# Editing a minibinder against small nuclear ribonucleoprotein E

The target is small nuclear ribonucleoprotein E from the Fusarium sambucinum species complex, one of the Sm proteins of the spliceosome.

Target sequence: MTGRGGGGGRRVLVPPINFIFKLLQSHATVSVWLYEQLSIRIEGKIRGFDEFMNLVIDDAVEVKQITKTNDKESRRPLGQILLKGDNVSLIQSAAS

The site centres on the target's strand from S89 to S93. W33 and L90 offer one hydrophobic patch, while F19, L23, M53 and I91 offer another.

Starting binder, 63 residues: GEKIKIIDQYVPLAENQSASDVFPLPYVKLKDGKRVPAEATKEVVIDKNGKRYAKVRQIIHLN

Here is the predicted structure of the unmutated complex.
């Protein structure tokens, strides 16, 4: 980070968690990208969240992406799950 | 000087999606499992074939 605050390991906080609250209130279907799992995404609706970005997802579906060893997207219903925030890379809202 | 790490991700956008539909997390998970805050930016980019992406850039201070 350049041009911000003092040096010496000072970190800059990223935007507030309000975007998750907006997604929850809108009942939006989201696609959750996983930090260490490039071939799998979780789709569903956010029912709850906490300050560590742990997510309760309703109607969750495991979506396997097309890869070199998998030539067809596949979908597996998971029901309601708890997704640990440590594994979440980003959240993309799906088209309604 | 400060040491930084930059992580870029390109998220495909459907015709009815924009960068406002992509929400990078405010943290990055380090190899030891510890989460550190990360500054994030995003912008729409278009490849030579007209396909749209949200370029998500995360910036991590390593000091």

Binder residues D21, F23 and L25 pair with that strand through backbone hydrogen bonds. All structures and binding outcomes here are computed predictions, not measurements. Each variant is made from, and compared with, the current lead, initially the starting binder. Edited residues are always the binder's, and the residues they contact are the target's.

## S20E

S20 sits in a loop without steady target contact. With glutamate, predicted affinity is essentially unchanged, and the edit is not kept. E20 finds no steady partner either.

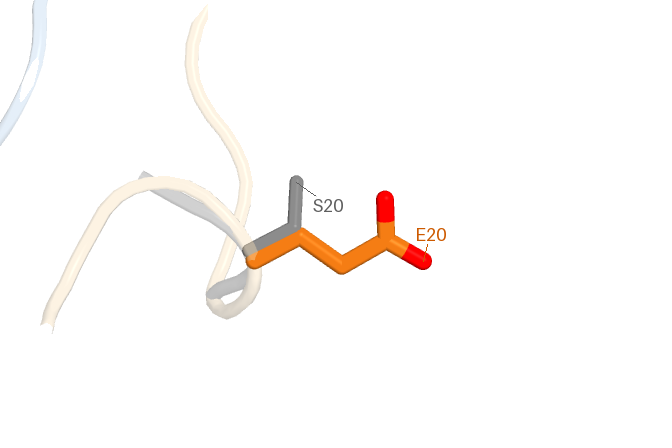
S20E is shown with the old binder laid onto the new pose, the old side chain gray and the new orange; target residues, otherwise blue, are too distant to draw. The close-ups each come from a single predicted structure, whose polar contacts are dashed; the text goes by what most predictions agree on, which may be fewer bonds.

## F23Y

F23, in strand 2, rests against the target's F19, L23 and I91. Tyrosine is predicted to bind about equally well, so phenylalanine stays. Y23 keeps the backbone pairing with I91 but packs only against F19, which apparently suffices for this ring.

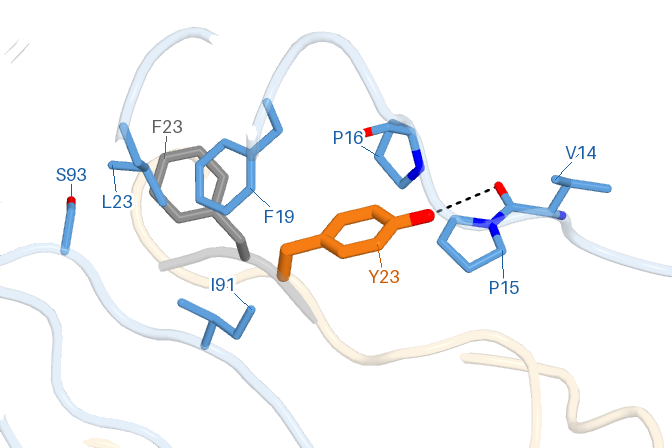
F23Y is shown with target residues including F19, L23 and I91.

## D21Q and P26W

Loop residue D21 hydrogen-bonds to the target's S93, and P26, also in a loop, grazes P15. Predicted affinity decreases, and both edits are dropped. The binder cannot be placed reliably, and neither edit can be singled out.

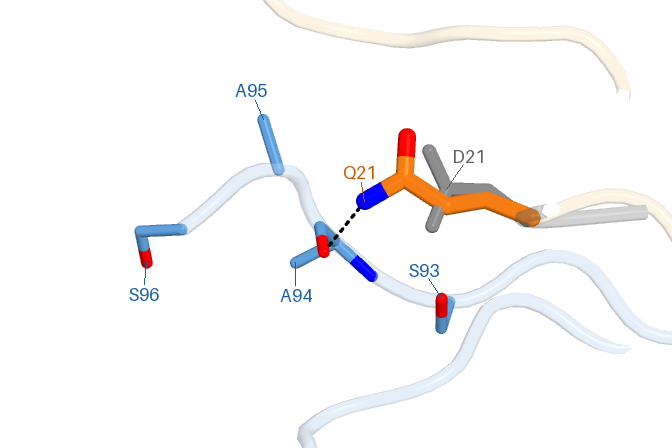
D21Q is shown beside the target's S93 to S96.

## V11I

V11, in strand 1, packs against the target's W33, L90 and Q92. The modelled interface holds level, and valine stays. I11 retains W33 and L90, suggesting that a slightly larger branched side chain fits but adds nothing.

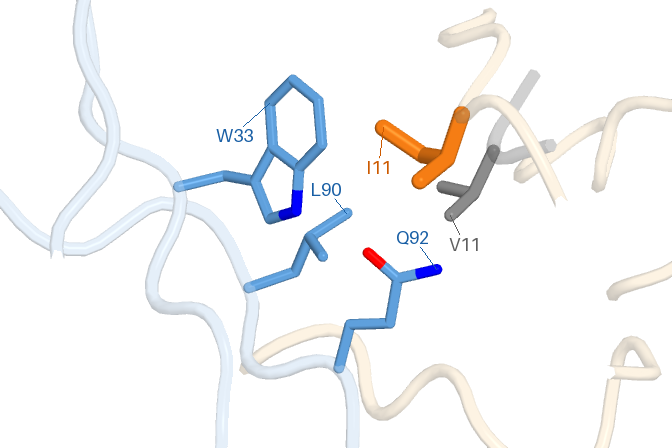
V11I is shown with the target's W33, L90 and Q92.

## V22T and E39W

V22, in strand 2, lies against the target's L90 and Q92, while E39, in strand 5, brushes V14. The pair is predicted to impair binding and is discarded. No dependable pose emerges. A hydroxyl beside L90 may be unfavorable, but the bulky tryptophan could also be responsible.

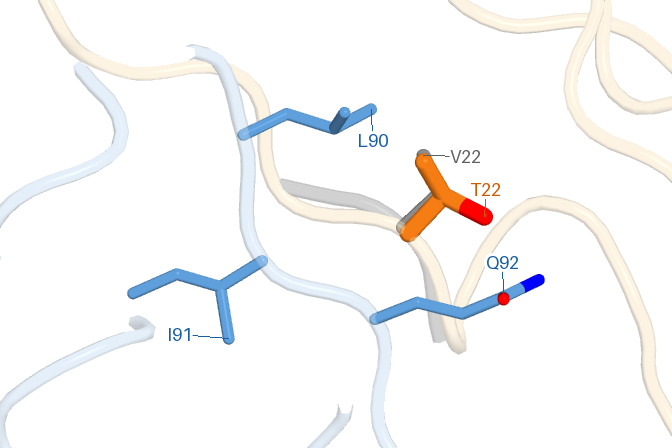
V22T is shown with the target's L90, I91 and Q92.

## D21N

D21 holds the target's S93 through backbone pairing and side-chain hydrogen bonding. With asparagine, predicted affinity increases, and this variant becomes the current lead. N21 keeps those bonds and adds one to the backbone of A94. Its amide can donate hydrogen bonds, unlike the aspartate carboxylate, which probably explains the gain.

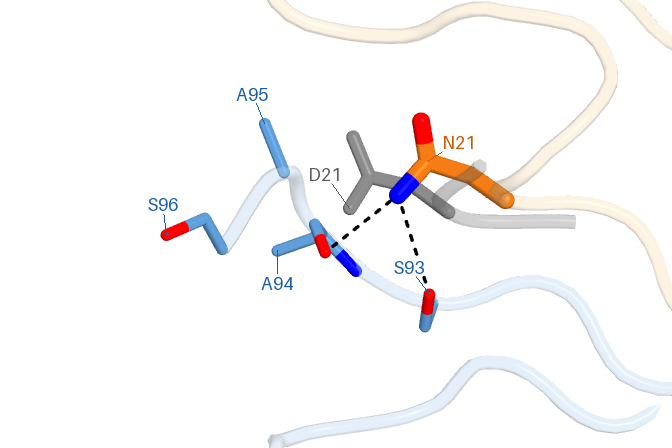
D21N is shown beside the target's S93 to S96.

## F23I

The ring of F23 covers the target's F19, L23 and I91. Isoleucine is predicted to bind worse and is rejected. I23 keeps the backbone pairing but packs against P16 and F19. A compact branched side chain probably covers this patch less well than a ring.

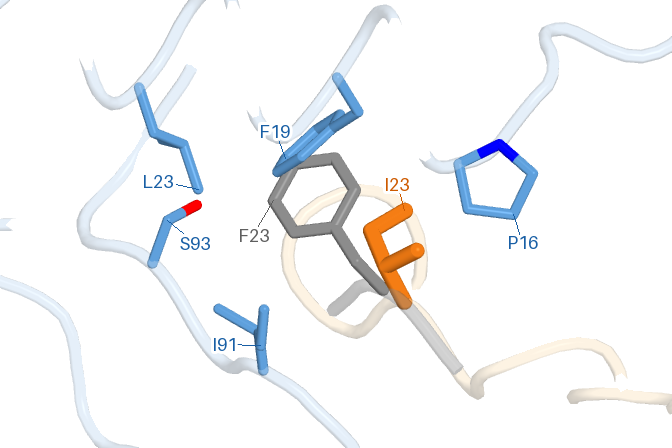
F23I is shown with target residues including P16, F19, L23 and I91.

## A40V

A40, in strand 5, only skims the target's V12. Predicted binding stays about the same, so alanine remains. V40 makes no lasting contact, suggesting a peripheral position.

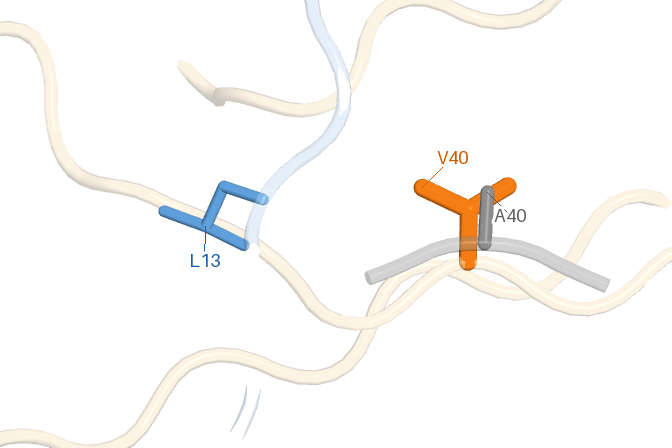
A40V is shown near the target's L13.

## L13T and P24Y

The binder's loop residue L13 grazes Q92, and P24, in strand 2, lightly touches F19, S89 and L90. Predicted affinity decreases sharply, and neither edit is kept. There is no reliable pose, and such light contacts do not explain the loss. Either original residue might support the binder's own shape.

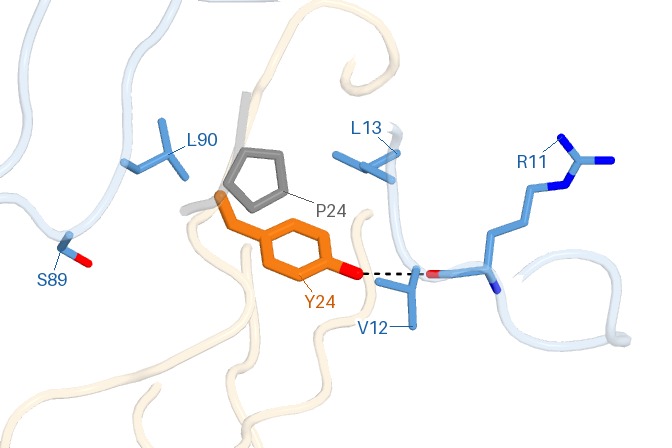
P24Y is shown with the target's R11, V12, L13, S89 and L90.

## P12Q and R35Y

P12, in strand 1, packs against the target's W33 and bonds to Q92 through its backbone. R35, in strand 4, leans on D86. The modelled interface deteriorates, and the pair is dropped. Q12 keeps the bond but loses W33, while the binder's new Y35 keeps D86 and hydrogen-bonds to its backbone. Lost proline-tryptophan packing is a plausible cause, though the edits are not separated.

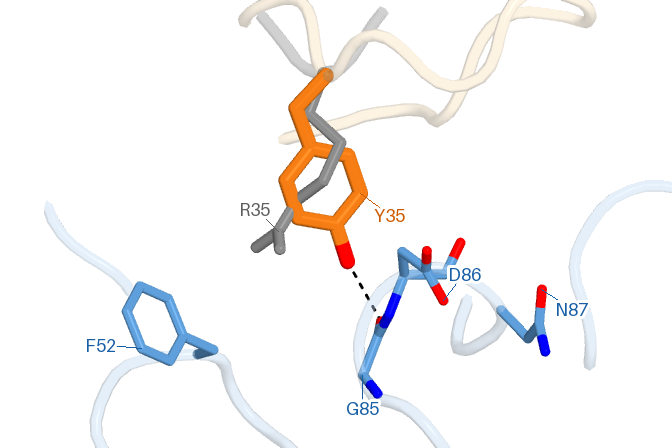
R35Y is shown with the target's F52, G85, D86 and N87.

## F23Y with N21 in place

In the current lead, F23 still contacts the target's F19, L23 and I91. Tyrosine again leaves predicted affinity about level and is not adopted. This time Y23 keeps all those contacts, so its hydroxyl seems tolerated without being useful.

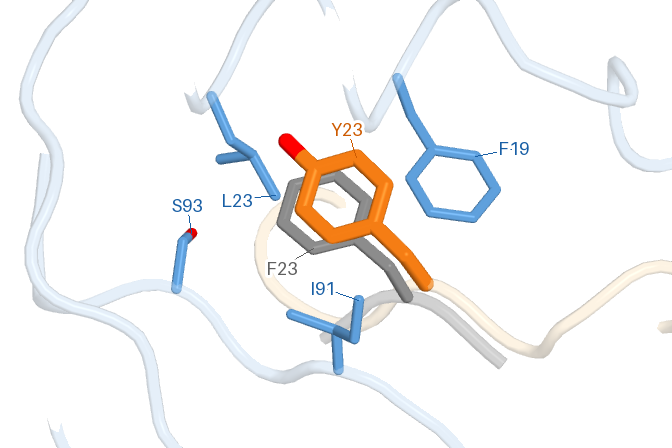
F23Y is shown with the target's F19, L23, I91 and S93.

## N21Y

N21 hydrogen-bonds to the target's S93 and the backbone of A94. This variant is predicted to bind far worse, so asparagine stays. The binder has no trustworthy placement, probably because a large ring cannot reproduce the short amide's bonding geometry.

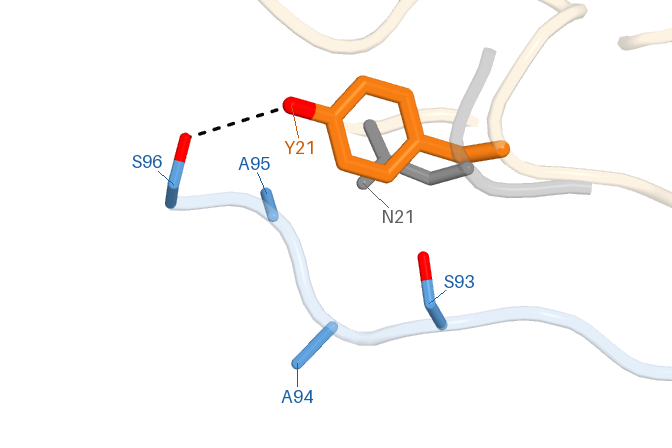
N21Y is shown beside the target's S93 to S96.

## F23L

F23 spans the target's F19, L23 and I91. Leucine is predicted to impair binding and is set aside. It keeps the backbone pairing and touches P16, F19, I20 and I91. With tyrosine tolerated and both aliphatic replacements disfavored, aromatic shape appears to matter beyond hydrophobicity.

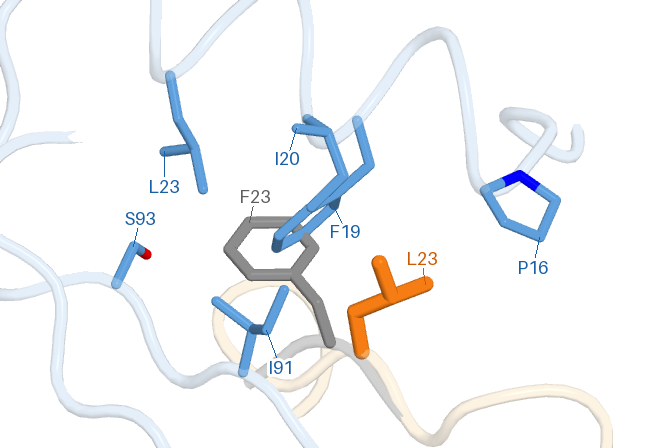
F23L is shown with target residues including P16, F19, I20 and I91.

## L25M

In the current lead, loop residue L25 packs against the target's M53 and V88. The modelled interface improves greatly, making this variant the current lead. M25 keeps both contacts, reaches F19, S89 and I91, and restores the starting binder's backbone pairing with S89. The binder's Y27 also gains contact with G85. Methionine's longer, flexible chain likely fills hydrophobic space that leucine cannot reach.

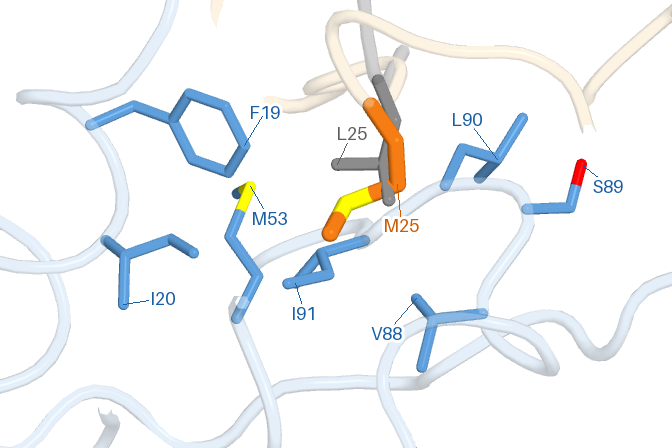
L25M is shown with target residues including F19, M53, V88, S89 and I91.

## V11M and E43D

V11 sits against the target's W33, L90 and Q92, and E43, in strand 5, against G9. Predicted affinity decreases steeply, and both edits are discarded. Without a credible pose, this variant cannot show whether lengthening one side chain or shortening the other is responsible.

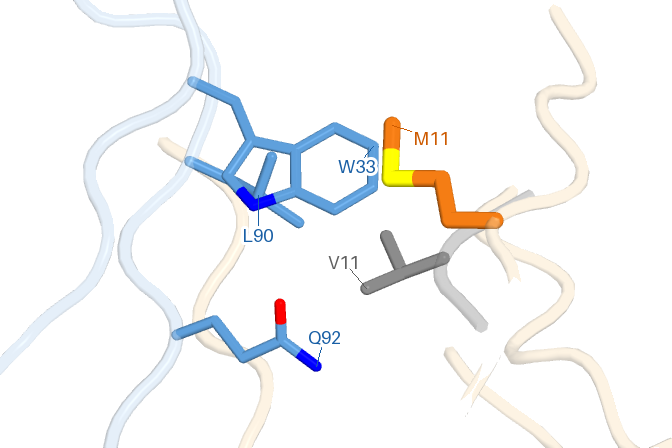
V11M is shown with the target's W33, L90 and Q92.

## P37W and Q58W

P37, in strand 4, has no steady target partner, and Q58, in strand 6, brushes S89. The variant is predicted to bind better and becomes the current lead. W37 still lacks steady contact, and W58 only grazes S89 and L90. Elsewhere, the binder's Q9 trades its hydrogen bond to S89 for packing against W33, while its P26 and T41 lose M53 and R11, respectively. These contacts do not clearly explain the gain, which may be indirect and cannot be assigned to either tryptophan.

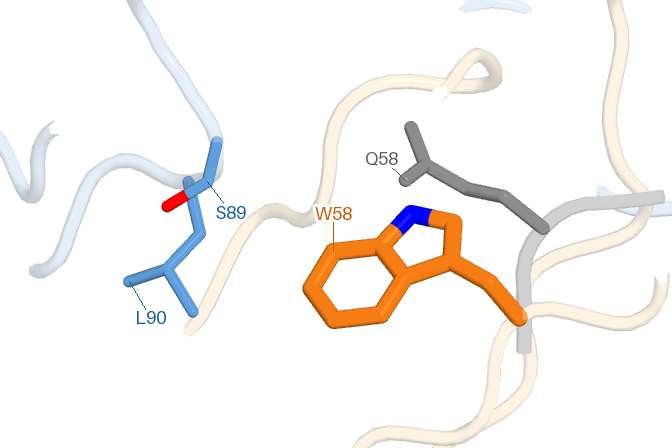
Q58W is shown with the target's S89 and L90.

## V22N and M25Q

V22 now only skims the target's L90, I91 and Q92, while M25 nestles among F19, M53, V88, S89 and I91. The pair is predicted to impair binding severely and is rejected. No reliable pose remains. A polar amide in methionine's hydrophobic surroundings is probably costly, but N22 could also weaken strand 2.

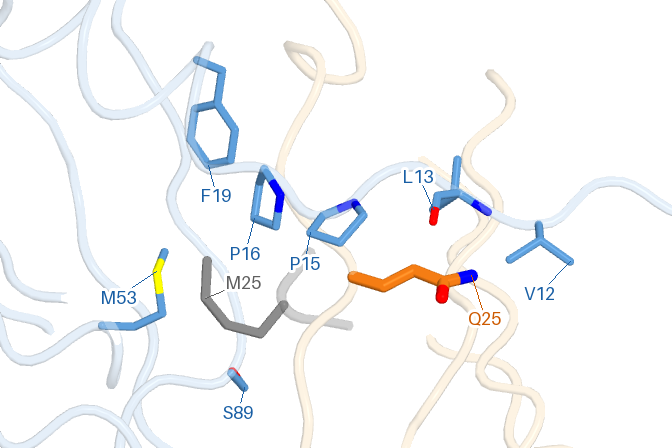
M25Q is shown with the variant laid onto the earlier design's pose, near target residues including F19, M53 and S89.

## P26L

P26 now rests against the target's P16. The modelled interface deteriorates markedly, so proline stays. The pose shifts and L26 meets the target's Y35. The binder's M25 loses F19, and its Y27 and K29 lose hydrogen bonds to G85 and Y35, respectively. Proline's rigidity probably holds this loop in position.

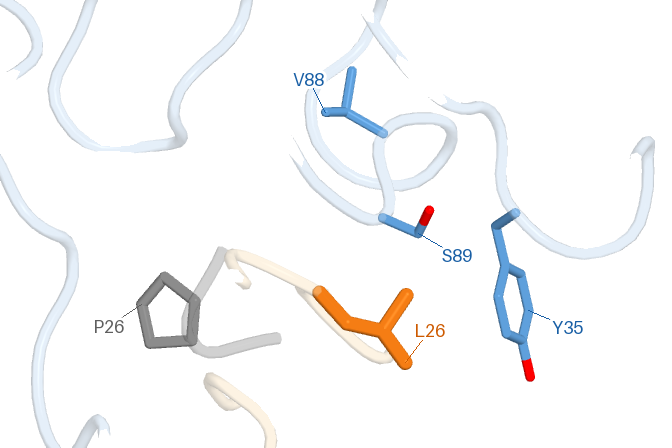
P26L is shown with the old binder laid onto the new pose, near the target's Y35, V88 and S89.

## V11M

In the current lead, V11 contacts the target's W33 and L90. Methionine is predicted to bind far worse and is not kept. The binder again cannot be placed reliably, so this edit could account for the earlier loss alongside E43D. Since isoleucine is tolerated, this strand position seems to need a compact, beta-branched side chain.

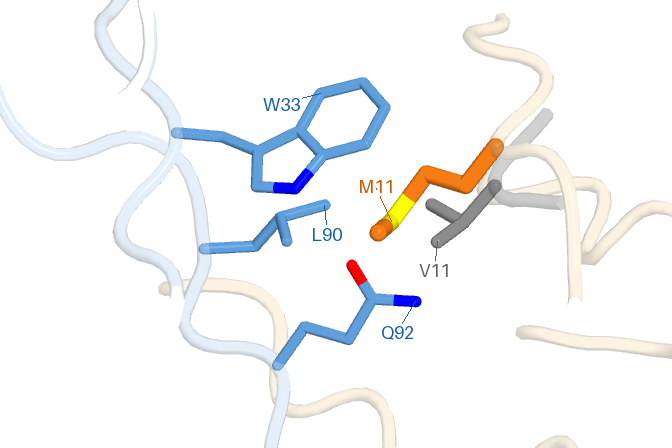
V11M is shown beside the target's W33, L90 and Q92.

## The final design

The best design carries D21N, L25M, P37W and Q58W. It is predicted to bind far better than the starting binder, with a confidently modelled interface.

Final sequence: GEKIKIIDQYVPLAENQSASNVFPMPYVKLKDGKRVWAEATKEVVIDKNGKRYAKVRWIIHLN

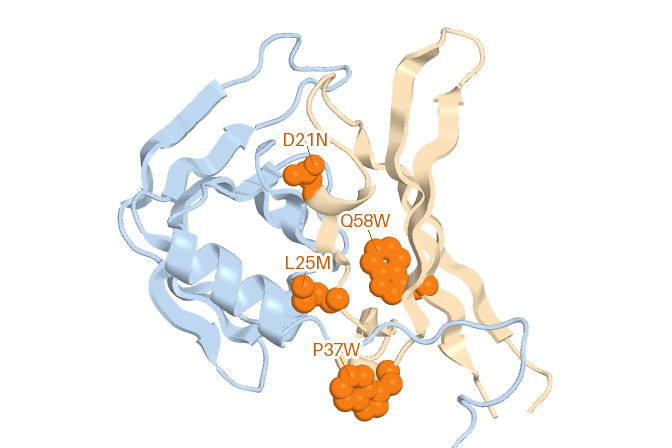
The final complex is shown with the target pale blue, the binder pale orange and the side chains that differ from the start as orange spheres.

## What this target wants

The predictions favor a binder whose positions 21, 23 and 25 pair with the backbone of the target's S93, I91 and S89. They favor a short amide at 21 to reach A94, an aromatic ring at 23 against F19, and methionine at 25 among F19, M53 and I91. Around this core, they prefer valine or isoleucine at binder position 11 against W33 and L90, and proline at 26. The tryptophans at 37 and 58 are supported only as a pair.

The edits to avoid, by these predictions, are methionine at 11, tyrosine at 21, leucine or isoleucine at 23, and leucine at 26. Polar residues at 22 or 25 and replacements for P12 or P24 also look unfavorable, though that evidence comes only from combined edits.